The target is a putative intracellular protease/amidase from Luteibacter, and the binder is a 68-residue minibinder.

Target sequence, possibly one domain of the full protein: MSTEWERGTVMRDAVYFLIFDGFADWQTALALYEIRRPCDWRVRVIAQTMTPVQSASGLRVTPDETLDALEPAHAALIVLPGGHAWERGRLDYAAHAAQRVHDAGGTVAASGSAMLATSHLAGGSRYVCAPEHGGLEFARGVIAALDLYEPGDRESWYRLFKHGHPATA

Starting binder sequence: SERRELIEEVMREFAREAARLFREARELAEEGDDESEEERRELLAQAEDYLEAIVRLSEILREEERRD

Folding the sequences together gives this model.
């Protein structure tokens, strides 16, 4: 039964979600819900410090860990929401963390202005991106990157959300 | 396929242009005057055009995987 590809070493079970003051929580919310729904992933909310931050929609969020605890070799995915801090160059530490995840074989998912700091990964493997108002497309990309749902069910999932059958967990 | 490789190459070229524009915009943000701020916004708008193109090309690649 056991094979080398059956994750005998379980190397990539973590999903990291970056937060910072002003992060565009609405851009990534559907993707995060879908990541958490099967309960197969170790989801970690990470930030530069343990100080709570306020999202763009006004939610106060406390991180699980600081970036010091990031384990790139164990990261299947790092999720980078948009926000004005990217445009001002205030998130170089996060761009470097994402680069470490990518170099170790994980996927970087960048929404909106987070693409400004990660666009050099475009055209290569393991990069998911979507524009500022493309939260559905962002979630679709994350679903594919983490192999959520059977491939045929991914299209059904997308059509349901795109065309007006509201589905909530 | 040759078409997939071509699309990926174009995406990388657009990414390099977006990165260059972003770096220039960040340098102007450090100046802080009104003229520099207007130029910064123009550079960011150009970078965003490249990013939007990258997103569209990514969608094309996903559709090709579904069909092939």

All structures and binding effects described here were computed by a structure prediction model, not measured in a laboratory.

The first variant carried L44F. L44 sat on the binder's second helix, where it made only light contact with the target's L116. Predicted affinity was about the same, so the best design so far was still the starting one. The modelled pose shifted, and F44 lay against the target's E132 instead. Around it, contacts were traded: the binder's R26 lost its salt bridge with D92 and rested on E87, L51 came away from L116, and E48 moved from E87 to P131 and the backbone of E132. The larger aromatic ring probably could not simply take leucine's place, and the gains and losses may have roughly cancelled.

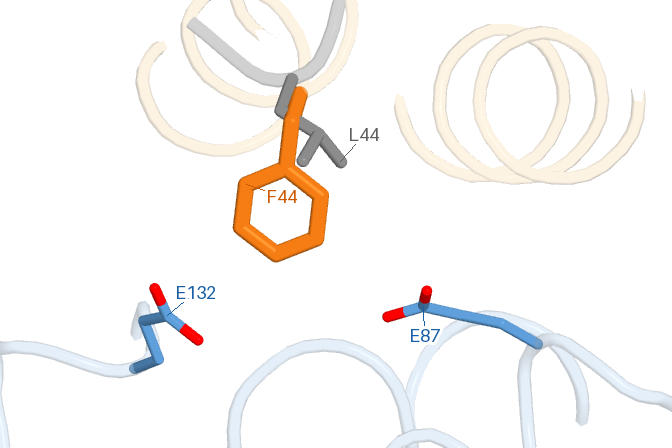
L44F, with the old binder laid onto the new pose: the old side chain is gray, the new one orange, and the target's E87 and E132 blue. Throughout, dashed lines are the polar contacts of just the one model drawn; the text goes by what most predictions agree on, which may be fewer bonds.

Next came A29Y, on the first helix of the starting design. A29 had no steady contact with the target. The variant was predicted to bind about as well as before, and the edit was not kept. Y29 did reach the target, lying against R88. A neutral tyrosine can cover an arginine but cannot balance its charge, which may be why the extra contact brought no predicted gain.

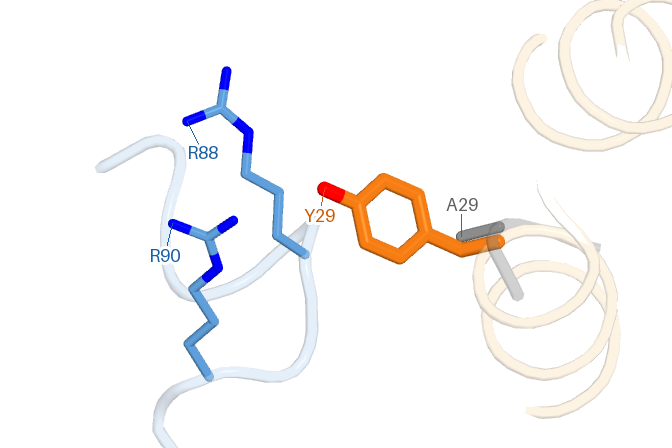
A29Y, drawn with the target's R88 and R90.

R40Q was then tried on the second helix, again in the starting design. R40 only grazed the target's E87. Predicted affinity did not noticeably change, and R40 stayed. Q40 grazed E87 in much the same way. The edit removed a positive charge near an acidic residue, but the original contact was so slight that there was probably little to lose.

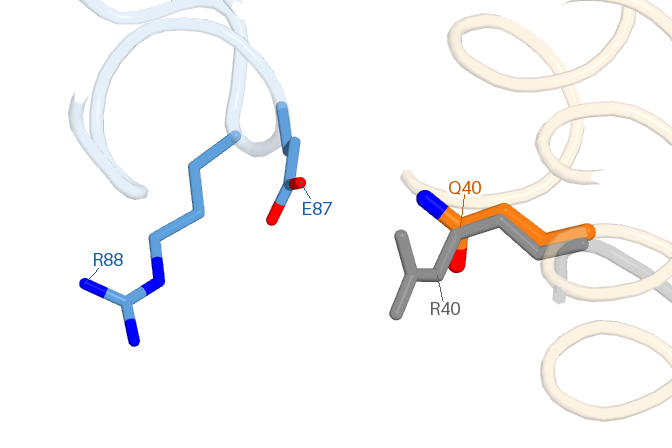
R40Q, drawn with the target's E87 and R88.

The following variant joined two edits, A15L/L51F. A15, on the first helix, rested against the target's S119; L51, on the second, packed against M115 and L116. The pair was predicted to bind worse than the best design so far, and neither edit was carried forward. The model did not settle on a reliable placement for this variant, so its new contacts cannot be read. Both edits added bulk at residues already touching the target, but the pair alone cannot show which one mattered.

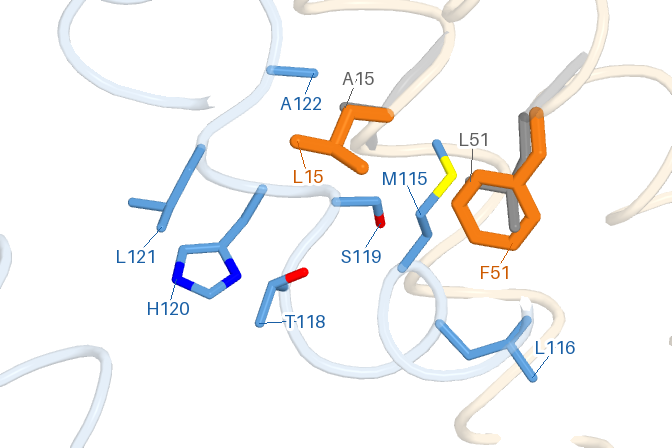
A15L/L51F, with the variant laid onto the earlier design's pose, near the target's M115, L116, T118, S119, H120, L121 and A122.

A15L was also made alone, with L51 left as it was. The residue replaced was the same small alanine against the target's S119. This variant, too, was predicted to bind worse, and A15 was retained. Once more the placement was too uncertain for contacts to be trusted. The result does show that A15L is enough by itself to lower predicted affinity, while the effect of L51F remains unknown. A likely reason is size: leucine is much bulkier than alanine where the helix lies close to the target.

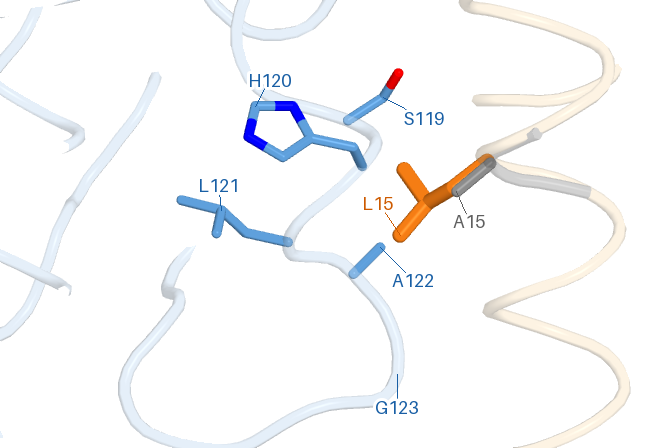
A15L alone, with the variant laid onto the earlier design's pose, near the target's S119, H120, L121, A122 and G123.

One helical turn further along, A19R replaced another alanine of the first helix. A19 touched the target's S119 only lightly. Predicted affinity stayed about level, so the starting design remained the best so far. R19 lay against the target's H120. The long side chain evidently found room here in the model, but it gained no salt bridge, which may explain why the added charge made little difference.

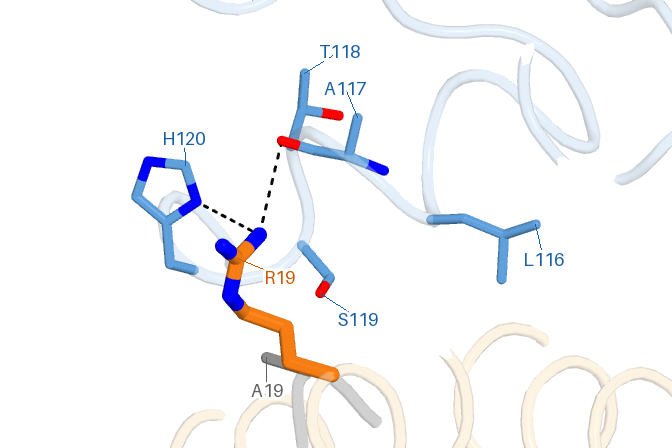
A19R, drawn with the target's L116, A117, T118, S119 and H120.

E8F/R40K changed both helices at once. E8, on the first, lightly touched the target's G123, and R40, on the second, grazed E87. The variant was predicted to bind worse, and both edits were dropped. The model gave no dependable pose, so the contacts do not explain the drop. Nor can the two edits be separated: the earlier R40Q put a different side chain at position 40, and E8F was not tried alone.

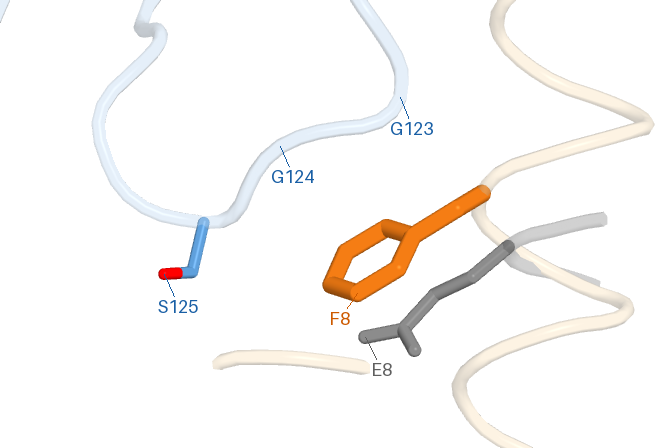
The E8F edit of E8F/R40K, drawn with the target's G123, G124 and S125.

With the starting design still the best so far, E48K reversed a charge on the second helix. E48 sat close to the target's E87, negative beside negative. This variant was predicted to bind far better, and K48 was carried forward. It packed against E87 and formed a salt bridge with it. The likely reason is charge: a repulsive pairing became an attractive one.

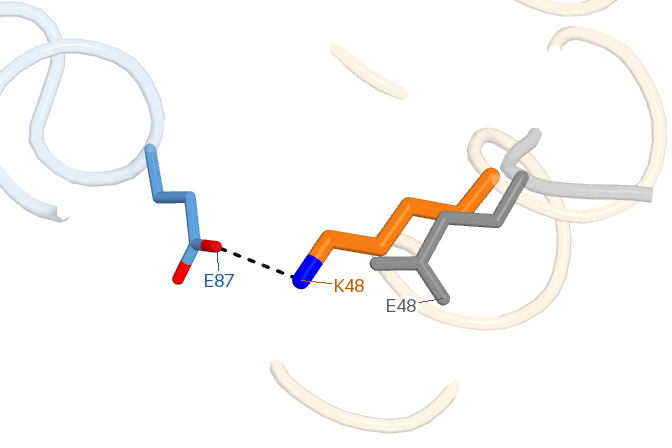
E48K, drawn with the target's E87.

A29D was then made on the design carrying K48. It returned to the first-helix alanine that had no steady contact with the target. Predicted affinity was higher, and D29 joined K48 in the best design so far. The new aspartate formed a salt bridge with the target's R88. The earlier A29Y reached the same arginine without a predicted gain, so the benefit here probably came from the opposite charge rather than from contact alone.

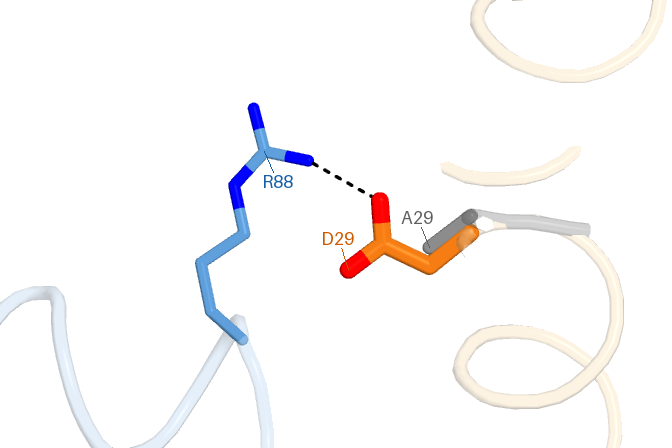
A29D, drawn with the target's R88.

L44P/R66Y altered two residues of the second helix. L44 now lightly touched the target's E87 and L116, while R66 lay near R140, positive beside positive. The variant was predicted to bind far worse, and both edits were discarded. Neither new residue kept a steady contact, and the pose shifted. R12 lost its hydrogen bond to the backbone of the target's G123, and D29 and E37 lost their salt bridges with R88; a new contact between E52 and P131 did not make up for this. Proline commonly disrupts helices, so L44P may have contributed, but no variant separated it from R66Y.

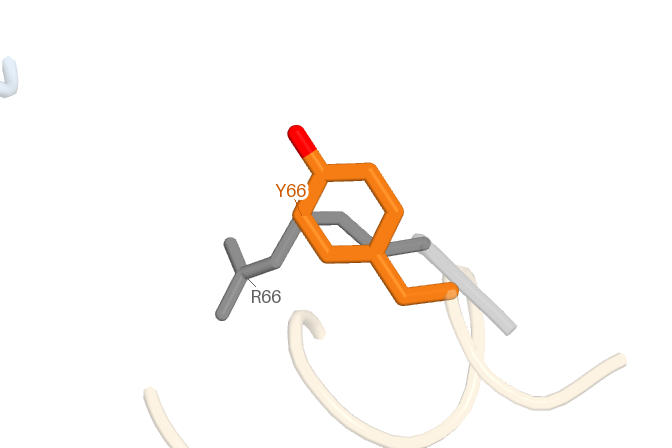
The R66Y edit of L44P/R66Y, with the old binder laid onto the new pose; no target residue is close enough to be drawn.

E59Q came next, also on the second helix. E59 just touched the target's E137, another acidic residue. The prediction was essentially unchanged, and E59 was kept. Q59 touched E137 just as lightly. Glutamine removed one negative charge from a pair of like charges, but the two residues probably interacted too weakly for that to matter much.

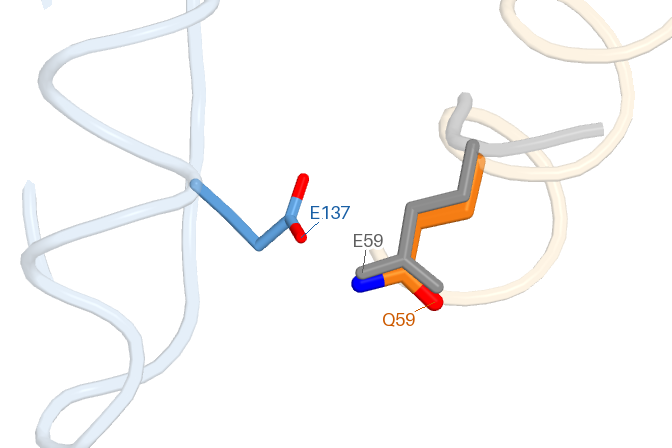
E59Q, drawn with the target's E137.

E8R/A15G combined two edits on the first helix. In the best design so far, E8 packed against the target's G123 and A15 against S119. The double variant was predicted to bind better, and R8 and G15 were both carried forward. R8 still packed against G123. G15 made a hydrogen bond to S119 through its own backbone, as did the neighboring A19. F22 also packed against A117, and L44 against L116, while the close approach of R66 to the target's R140 disappeared. Glycine's lack of a side chain may have let the helix backbone come nearer to S119, but the two edits arrived together and the credit cannot be divided.

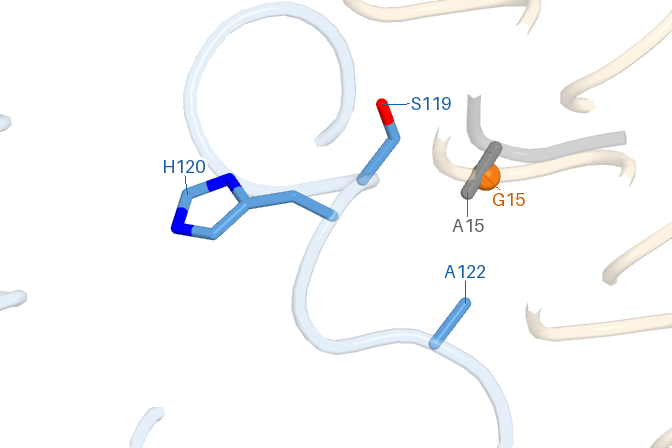
The A15G edit of E8R/A15G, drawn with the target's S119, H120 and A122.

Starting from this updated design, E9R changed the residue beside R8. E9 had no steady contact with the target. The variant was predicted to bind about equally well, and E9 remained. R9 made no steady contact either. Even a full reversal of charge seems to have mattered little where the side chain did not engage the target.

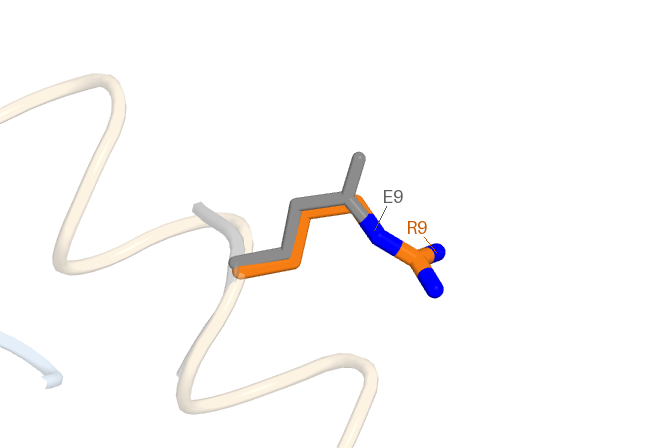
E9R; no target residue is close enough to be drawn.

R8H revisited a position that had recently changed. R8 packed against the target's G123. Predicted affinity was again about the same, and R8 was retained. H8 made a hydrogen bond from its side chain to the backbone of G123. Arginine and histidine are both polar, and the model found a workable contact with this glycine for each, which may be why neither was clearly favored.

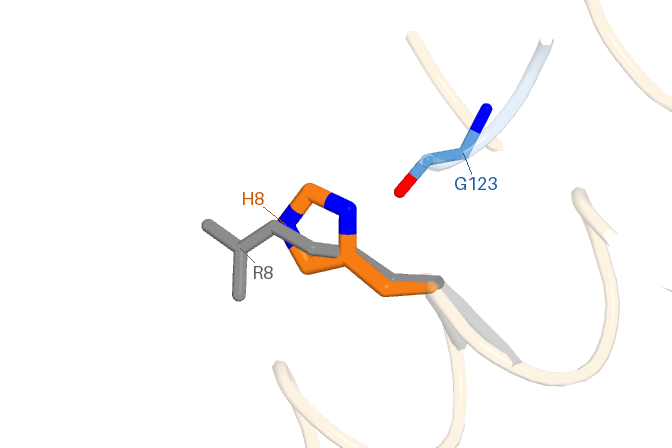
R8H, drawn with the target's G123.

F22Y tested an aromatic residue of the first helix. F22 packed against the target's W86, E87, L116 and A117. The variant was predicted to bind neither clearly better nor clearly worse, and F22 stayed. Y22 kept its packing on L116 and A117 and made a side-chain hydrogen bond to the backbone of W86, while the binder's R40 gained one to the backbone of E87. Tyrosine preserves the aromatic ring and adds a polar group, so the new hydrogen bonds may have offset the packing that was lost.

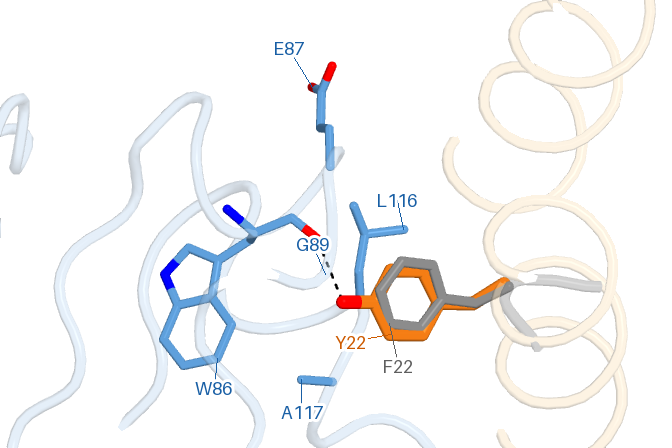
F22Y, drawn with the target's W86, E87, G89, L116 and A117.

G15Y put a large aromatic residue where the best design so far had glycine. G15 made a backbone hydrogen bond to the target's S119. The variant was predicted to bind far worse, and G15 was kept. Y15 packed against S119 and H120, but the backbone hydrogen bonds of both residue 15 and A19 to S119 were gone. F22 lost its contact with A117 and L44 its contact with L116, while E59 came close to the target's E137, like charge beside like charge. Tyrosine's bulk probably held the helix away from its earlier close fit.

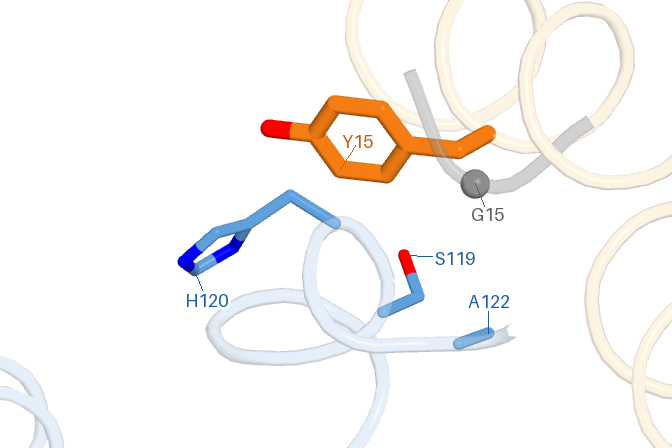
G15Y, drawn with the target's S119, H120 and A122.

A18Q was made on the same first helix. A18 only brushed the target's S119. This variant was predicted to bind worse, and A18 was left in place. Q18 in fact made more contacts: it packed against L116 and hydrogen-bonded to that residue's backbone and to S119. In exchange, A19 lost its backbone hydrogen bond to S119, and F22 lost its packing on W86 and A117. The larger side chain probably disturbed neighbors that were already well placed.

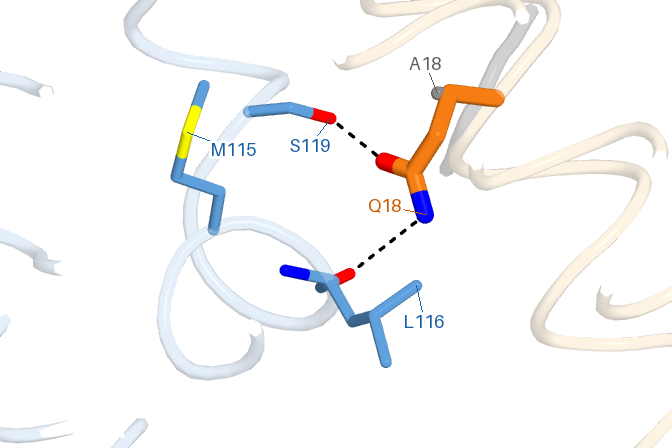
A18Q, drawn with the target's M115, L116 and S119.

The overall best design was therefore the one carrying E8R, A15G, A29D and E48K, and it was predicted to bind far better than the starting design.

Final binder sequence: SERRELIREVMREFGREAARLFREARELDEEGDDESEEERRELLAQAKDYLEAIVRLSEILREEERRD

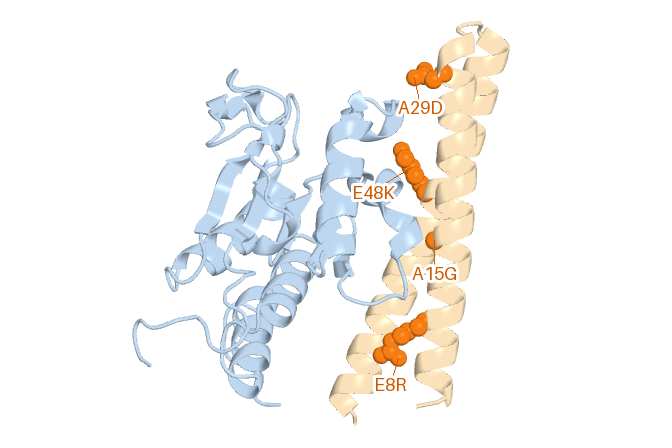
The whole final complex, with the target pale blue, the binder pale orange, and the side chains that differ from the start shown as orange spheres.

What the predictions favor at this site is, first, charge that complements the target's. The target's E87 wants a positive partner, which K48 supplies, and its R88 wants a negative one, which D29 supplies; tyrosine at position 29 touched R88 without the same benefit. E37 also pairs with R88, and R26 with D92, though neither binder residue was itself edited.

Second, the first helix needs small residues where it runs close to S119. Leucine at position 15 lowered predicted affinity, tyrosine there lowered it greatly, and glycine belonged to an improved variant, though its share cannot be separated from that of E8R. Position 18 favored alanine over glutamine, while position 19 tolerated arginine when A15 was still present. Near G123, arginine and histidine served about equally at position 8, beside M11 and R12, which were not tested.

Third, the target's nonpolar surface wants nonpolar or aromatic side chains. F22 covers W86, L116 and A117, and tyrosine did about as well there. L44, L51, I54 and V55 line the second helix against L116, M115, A122, A130 and P131; phenylalanine at position 44 was tolerated with a shifted pose, and I54 and V55 were never varied.

What to avoid is bulk at positions 15 and 18, even when it brings new contacts, and like charges facing E87. Proline at 44 and phenylalanine at 8 are best treated with caution, since each appeared only in a weaker double variant. Edits at positions 9 and 59, with little or no contact, offered no predicted gain.